Edits to a minibinder against a DUF1653 domain-containing protein

A tryptophan on a strand of the target, a DUF1653 domain-containing protein, is the most distinctive residue of a site that also contains methionines, a proline, glutamates and arginines. All structures and binding outcomes described here were predicted by computer, and none was measured.

Target sequence: MIKPGKYVHFKGKEYEVIGIAKHSETLEEMVVYRQLYGAQEYWVRPVSMWDEEVNRDGYCGPRFRKIEE

Starting binder, 92 residues: GLSVEEKLGPYIEKVRKKLRELAKRGPDSQESVRELFRLLLKVIMEAAKKFSYKDIIEAFAILEKEAKKISKKMGRIVRINRGFVLQQAAED

Structure prediction before any mutation:
């Protein structure tokens, strides 16, 4: 279960998850998140693309890791 | 070098086969939308292990053009998934 809060991407940038929404056309669950850098834009992506394990560029682990505060 | 159709041929053909199936079954039903959406996500995640995002984005542009010929909605589903690849590429 993807909880709201602060996350770090495997490349080091930080994001905030706002919550889960349903895509009105596909009915698939989307993570609603925003950048904690730059323009601080809001984005969505499918839960599976948030939740995936990555093996890329010498890194093996979660794409986004929750920062517990 | 190799064209995107040569590099990503098995993935492109897998999607083409699904599109032909959905065209026969009624491409605009919720079930068809969901099947295409989920196949495209699987393709993205599998292909990203072996191929650049640029190649995947180009492959999806080809597939979007083909999907539009079946229906506006099928084309939109491919475009939506291409958008996720673009966003992931920007974040990575």

The binder met the target mainly through its helices 2 and 4. Each mutant was made from, and compared with, the best design up to that point, called the parent sequence. All edits were to the binder.

1. I12→M changed a helix 1 residue that had no stable contact with the target. Predicted binding was essentially unchanged, and the parent sequence was kept. The methionine also lay away from the interface, which probably explains the neutral result.

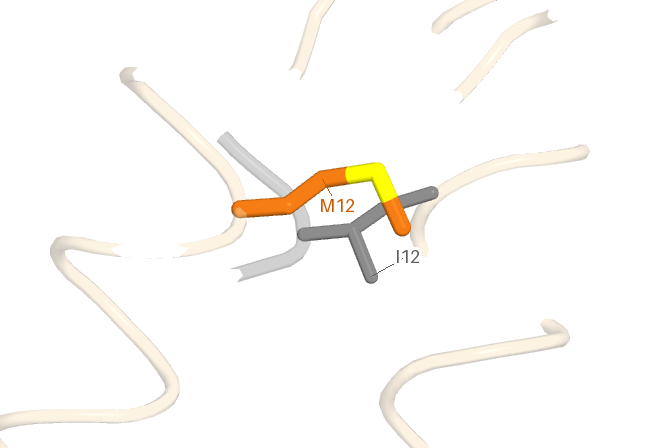
I12→M, with the old side chain gray and the new one orange; target residues, blue in close-ups, are too distant to appear here. Here and below, any dashes link polar atoms that lie close in one sampled model; the text counts only contacts that most of the models share.

2. Q30→R, R38→Y and K73→S were made together. Binder Q30 had hydrogen-bonded to the backbone of target T26 and touched L27, R38 had formed a salt bridge with target E28, and K73 had grazed target E25. The modelled interaction got weaker, and the edits were dropped. R30 only brushed target S24, E25 and L27, while Y38 and S73 held no contact. Removing positive charges near target glutamates may have been costly, though no edit was isolated.

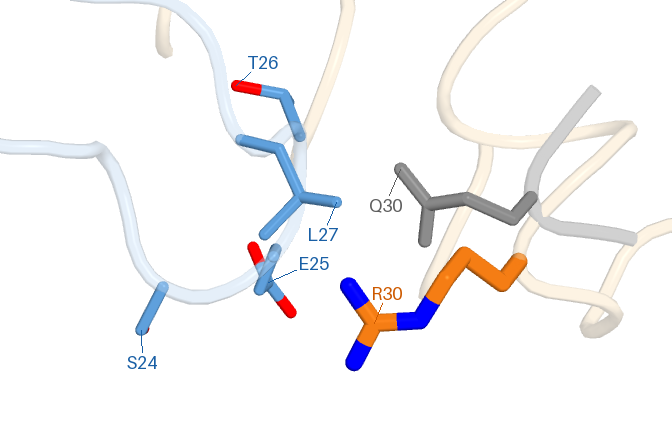
Q30→R beside target S24, E25, T26 and L27.

3. K73→R replaced the helix 4 lysine that only just reached target E25. The edit was predicted to improve binding and entered the parent sequence. The arginine formed a salt bridge with E25 and a hydrogen bond to its backbone. Since the charge was unchanged, the gain probably came from the greater reach and hydrogen-bonding capacity of arginine.

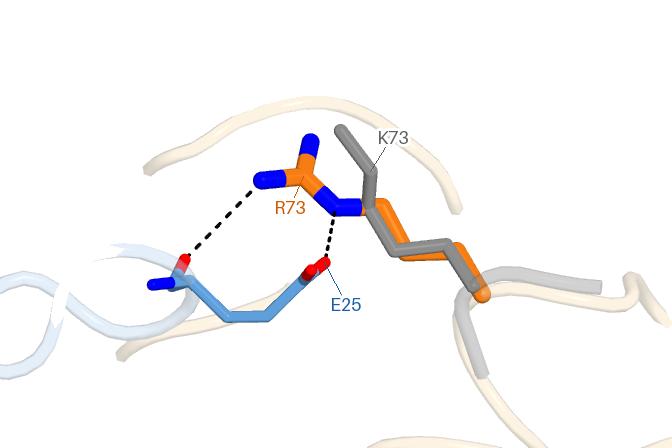
K73→R beside target E25.

4. M45→K, A48→R and I70→V were combined. On helix 2, M45 had rested against target S48, M49 and E52, and the backbone of A48 had hydrogen-bonded to target R56; I70 on helix 3 had no lasting target contact. This mutant was expected to be a stronger binder, so all three edits were carried forward. R48 lay against target R56 despite their like charges, K45 and V70 held no contact, and binder Y53 lost its packing against R56. These contacts did not readily explain the gain.

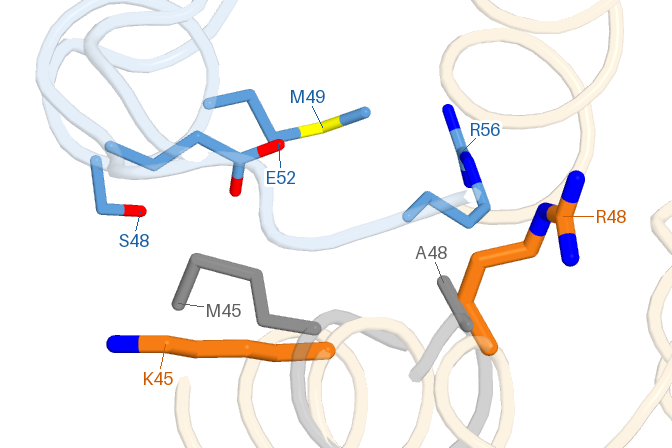
M45→K and A48→R with target S48, M49, E52 and R56.

5. R48→A removed the arginine lying against target R56, and Y53→D replaced a helix 3 tyrosine that skimmed target R56 and R63. The pair was predicted to impair binding and was not kept. D53 formed a salt bridge with R56, but A48 made no lasting contact, and binder F37 drew away from target P46. Losing the long side chain at position 48 may have outweighed the new charge pair.

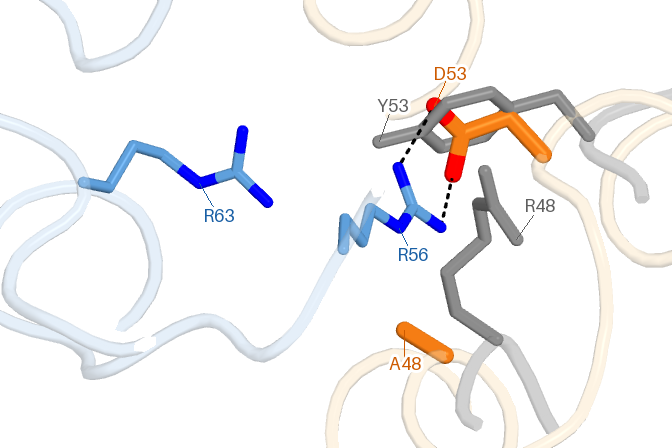
Y53→D and R48→A with target R56 and R63.

6. Y53→E, F84→D and D92→E came next. Y53 had lightly touched target R56 and R63, while F84 on helix 4 had covered target M30, V44, R45, P46 and M49. The terminal D92 had engaged target H9 and F10 and formed salt bridges with R56 and R63. The modelled interaction became far weaker, and the parent sequence stood. The binder could not be placed reliably, so no new contacts could be read. A charged aspartate on a largely nonpolar patch was a plausible cause, although the other edits may have contributed.

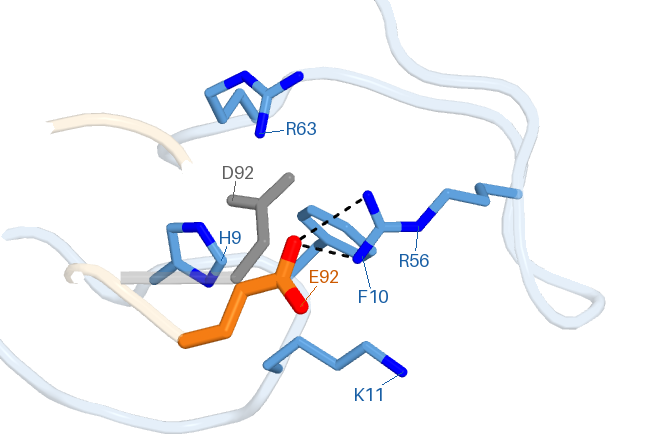
D92→E with target H9, F10, K11, R56 and R63.

7. I44→R on helix 2 and N81→H on helix 4 altered residues with no persistent target contact. A stronger binder was predicted, and this mutant became the parent sequence. R44 lay along target M49 and formed a salt bridge with target E52, whereas H81 remained out of contact. Elsewhere, binder V33 and R34 settled against target L27, R73 lost its bonds to target E25, and Q30 lost its hydrogen bond to target T26. Arginine's nonpolar stem and charged tip seemed suited to a methionine beside a glutamate, but the two edits were not separated.

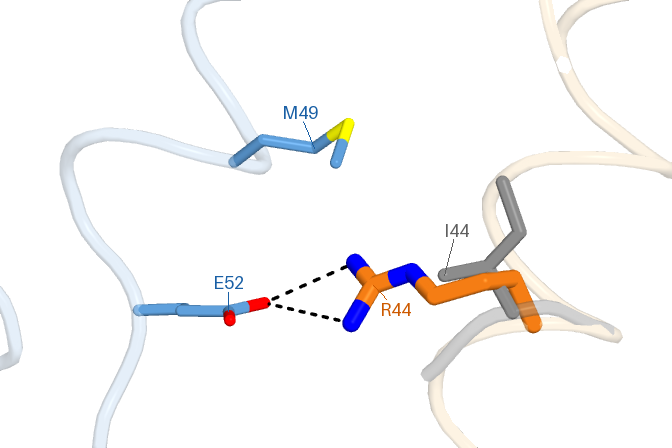
I44→R beside target M49 and E52.

8. F84→Y added a hydroxyl to the ring seated on target M30, V44, R45, P46 and M49. This was predicted to impair binding severely and was discarded. The tyrosine retained M30, P46 and M49 but lost V44 and R45, and binder V33 and R34 parted from target L27. The patch probably could not accommodate the extra polar group without displacing the ring.

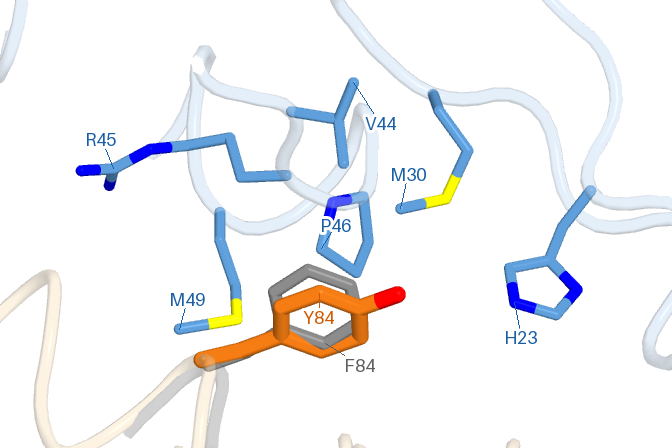
F84→Y among target H23, M30, V44, R45, P46 and M49.

9. R76→Y, I77→V and E91→D all fell on helix 4. R76 had paired with target E25, I77 had touched target T26, and E91 had made a hydrogen bond to target Y33 and a salt bridge with target R45. The mutant was expected to be a much weaker binder and was set aside. Neither Y76 nor V77 held a contact, and D91 kept R45 but lost Y33. A missing positive charge and shorter side chains may have acted together.

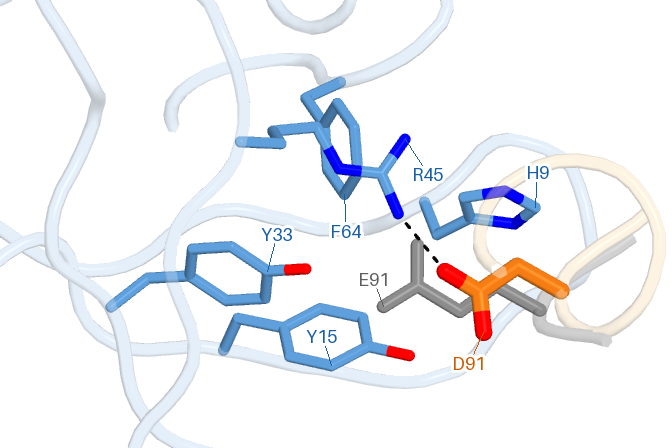
E91→D with target H9, Y15, Y33, R45 and F64.

10. Q87→W replaced a helix 4 glutamine that leaned on target W43 and hydrogen-bonded to target Y33 and the backbone of target V44. The modelled interaction weakened sharply, leaving the parent sequence in place. The tryptophan still touched W43 but made neither hydrogen bond, and binder Q88 traded its hydrogen bonds with target R45 and R63 for bonding to E52. Position 87 appeared to need a compact polar group more than aromatic surface.

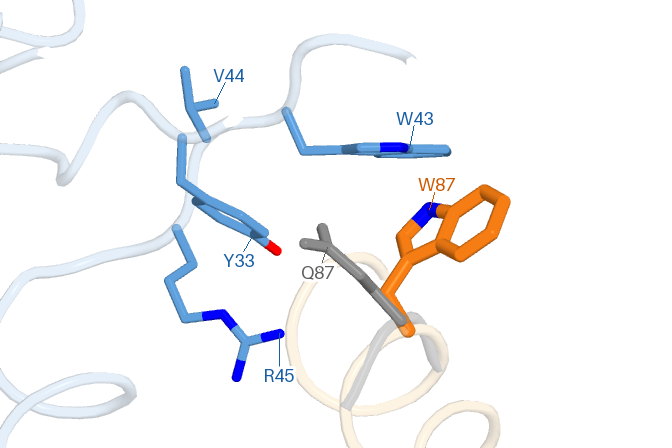
Q87→W with target Y33, W43, V44 and R45.

11. F84→Y was combined with Q88→E and E91→H. F84 had occupied the patch around target P46, Q88 had hydrogen-bonded to target R45 and R63 and touched M49, and E91 had engaged target Y33 and R45. Predicted binding was greatly impaired, and none of the edits was retained. Y84 covered the patch and reached target H23. E88 formed a salt bridge with target R63 but sat near the like-charged E52, while H91 contacted target Y15, Y33 and W43 without the salt bridge to R45. The tyrosine could have accounted for the loss, given mutant 8, and the altered charges may have added to it.

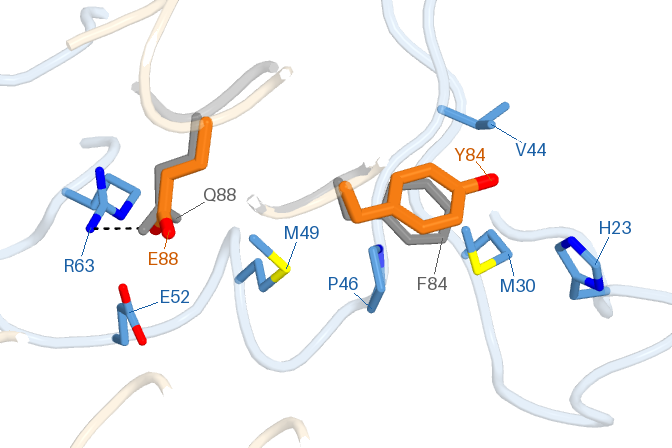
F84→Y and Q88→E with target H23, M30, V44, P46, M49, E52 and R63.

12. Q30→K changed a helix 2 glutamine resting against target L27. The modelled interaction was about as strong as before, so the parent sequence was retained. Lysine touched L27 as well, suggesting that either side chain's stem could supply this contact.

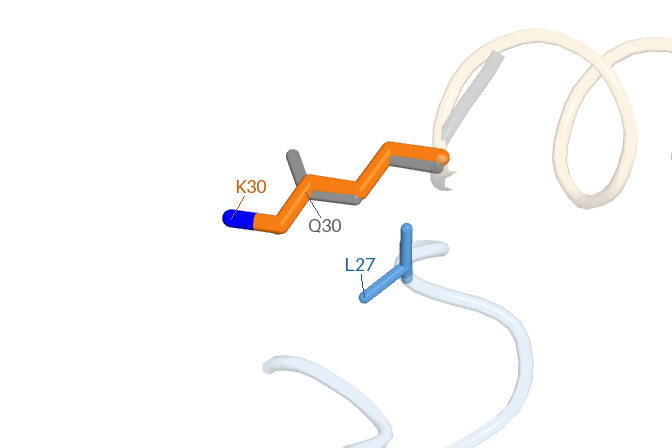
Q30→K beside target L27.

13. R34→E and R48→Y replaced helix 2 arginines that sat near positive target residues. R34 had touched target L27 close to K22, and R48 had lain against target R56. A far weaker binder was predicted, and both edits were dropped. E34 only grazed target T26 and L27, while Y48 touched target M49 and hydrogen-bonded through its backbone to R56. Binder V33, R38 and R44 lost packing against target L27, E28 and M49, respectively. Relieving like-charge neighbours apparently did not make up for disturbed packing along helix 2.

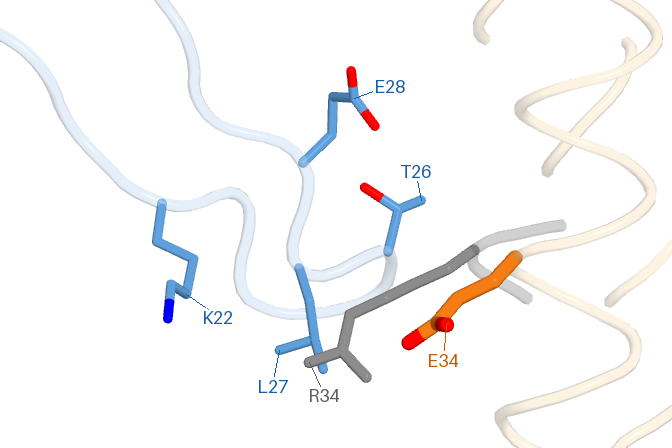
R34→E with target K22, T26, L27 and E28.

14. F84→M put a flexible nonpolar chain in place of the ring that contacted target M30, V44, R45, P46 and M49. The edit was predicted to impair binding and was not adopted. Methionine reached M30, P46 and M49 but missed V44 and R45. The penalty was smaller than with tyrosine, suggesting that the patch favored both nonpolar character and the shape of phenylalanine.

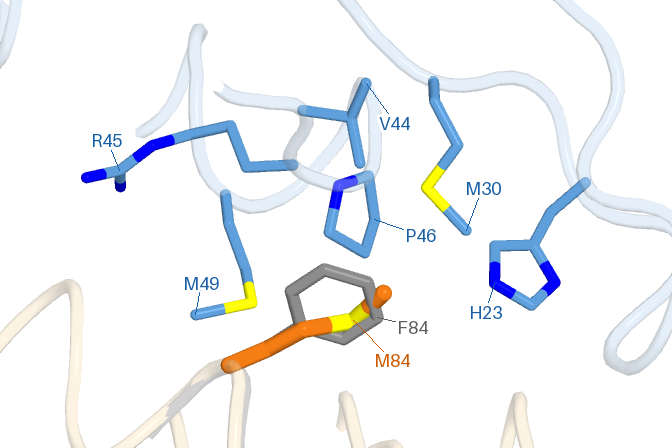
F84→M among target H23, M30, V44, R45, P46 and M49.

15. V33→N, R34→Y and F37→T were clustered on helix 2. V33 had touched target T26 and L27, R34 had touched L27, and F37 had spanned target T26, E28, M30 and P46. The modelled interaction got much weaker, and the mutant was discarded. N33 hydrogen-bonded to the backbone of target E25, Y34 held no contact, and T37 reached only E28. Binder R38 also lost its salt bridge with E28. Reduced nonpolar coverage was a likely cause, though it could not be assigned to one edit.

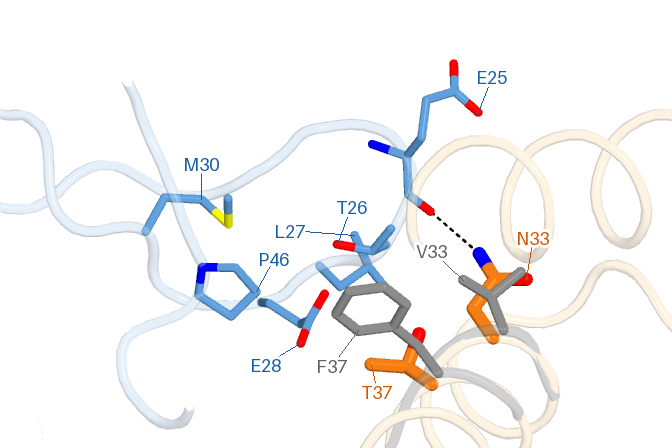
F37→T and V33→N with target E25, T26, L27, E28, M30 and P46.

16. F37→D and E91→D replaced the ring spanning target T26, E28, M30 and P46 and the glutamate linking target Y33 and R45. Together they were predicted to impair binding greatly, and the parent sequence was kept. D37 lost M30 and P46 and placed a negative charge beside E28, whose salt bridge with binder R38 disappeared. D91 lost Y33, although it bonded to target H9, K11, R45 and R63. The added polar contacts probably could not offset the lost packing and the charge repulsion.

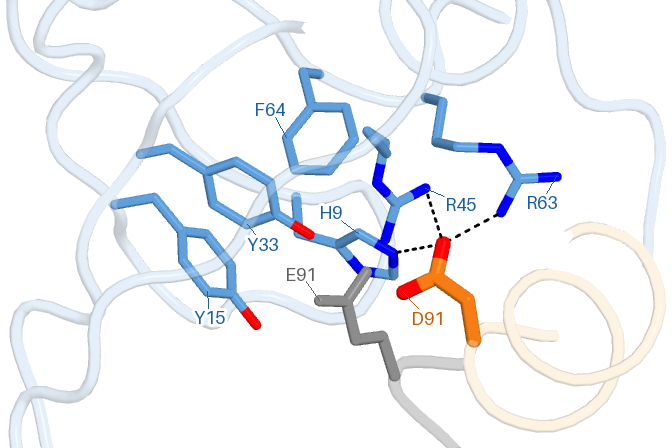
E91→D with target H9, Y15, Y33, R45, R63 and F64.

17. I77→S changed the helix 4 isoleucine that abutted target T26. The result was expected to be a weaker binder and was not carried forward. Serine made no stable contact, presumably being too short and polar to cover the threonine.

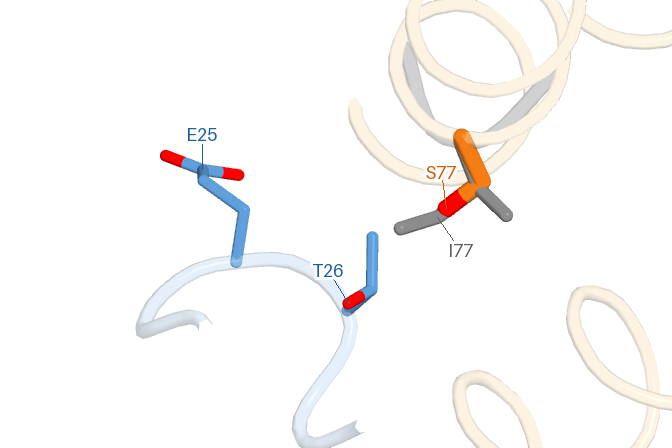
I77→S beside target E25 and T26.

18. Y53→D was made alone, at a tyrosine that by now only skimmed target R63. Predicted binding hardly moved, and the parent sequence stayed. D53 formed a salt bridge with target R56, but binder R48 lost its contact with R56 and Q88 lost its hydrogen bond to target R45, so gains and losses may have cancelled. This pointed to R48→A as the likelier liability in mutant 5, although the parent sequences differed.

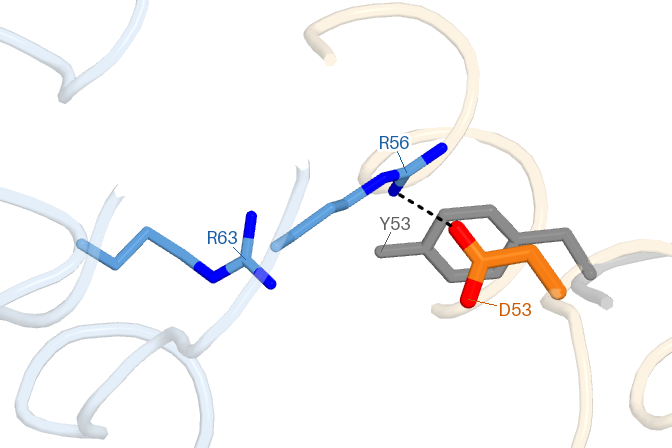
Y53→D beside target R56 and R63.

19. F37→M, Y53→Q and R76→M were introduced together. F37 had covered target T26, E28, M30 and P46, Y53 had brushed target R63, and R76 had formed a salt bridge with target E25. The modelled interaction was far weaker, and the edits were rejected. M37 kept only T26 and E28, Q53 grazed target R56, and M76 touched E25 without pairing charges. Like the other replacements of F37, methionine missed M30 and P46, which suggested a need for the ring, though position 37 was never edited alone.

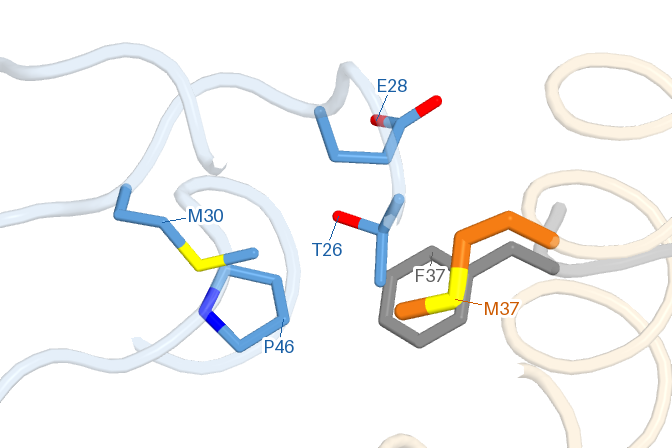
F37→M with target T26, E28, M30 and P46.

The best design overall was mutant 7, which carried I44→R, M45→K, A48→R, I70→V, K73→R and N81→H. It was expected to be a far stronger binder than the starting design, and its interface was modelled with confidence.

Final binder sequence: GLSVEEKLGPYIEKVRKKLRELAKRGPDSQESVRELFRLLLKVRKEARKKFSYKDIIEAFAILEKEAKKVSKRMGRIVRIHRGFVLQQAAED

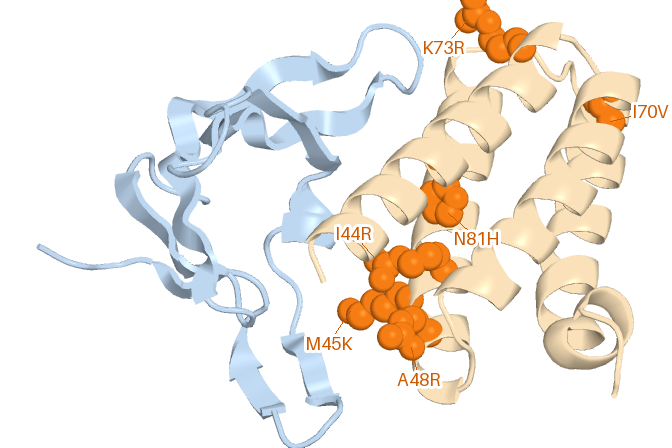
The final complex, with the target pale blue, the binder pale orange and the side chains that differ from the start as orange spheres.

The predictions favored a nonpolar centre in which binder F37 and F84 shared target M30 and P46, with binder L41 alongside on target P46 and M49. The evidence was clearest at position 84, where methionine impaired predicted binding and tyrosine did so severely; support for F37 came only from combined edits. Nearby, binder V33, I77 and I80 covered the target loop around T26, and isoleucine was preferred to serine at 77.

Around this centre, the predictions favored long, positive side chains facing the target's glutamates: binder R38 at E28, R76 at E25 and R44 at E52. Arginine was also preferred to lysine at 73, although its bonds to E25 did not persist, and binder R48 appeared worth keeping despite its like-charged neighbour. The end of helix 4 suited polar side chains of matching reach, with binder Q87 bonding to target Y33 and V44, Q88 to target R45 and R63, and E91 to target Y33 and R45. Binder positions 12, 30 and 53 tolerated the single edits tried. On these predictions, the changes to avoid were replacing either central phenylalanine, putting a bulky aromatic at 87, shrinking I77 and removing the arginines that faced the target's acidic residues.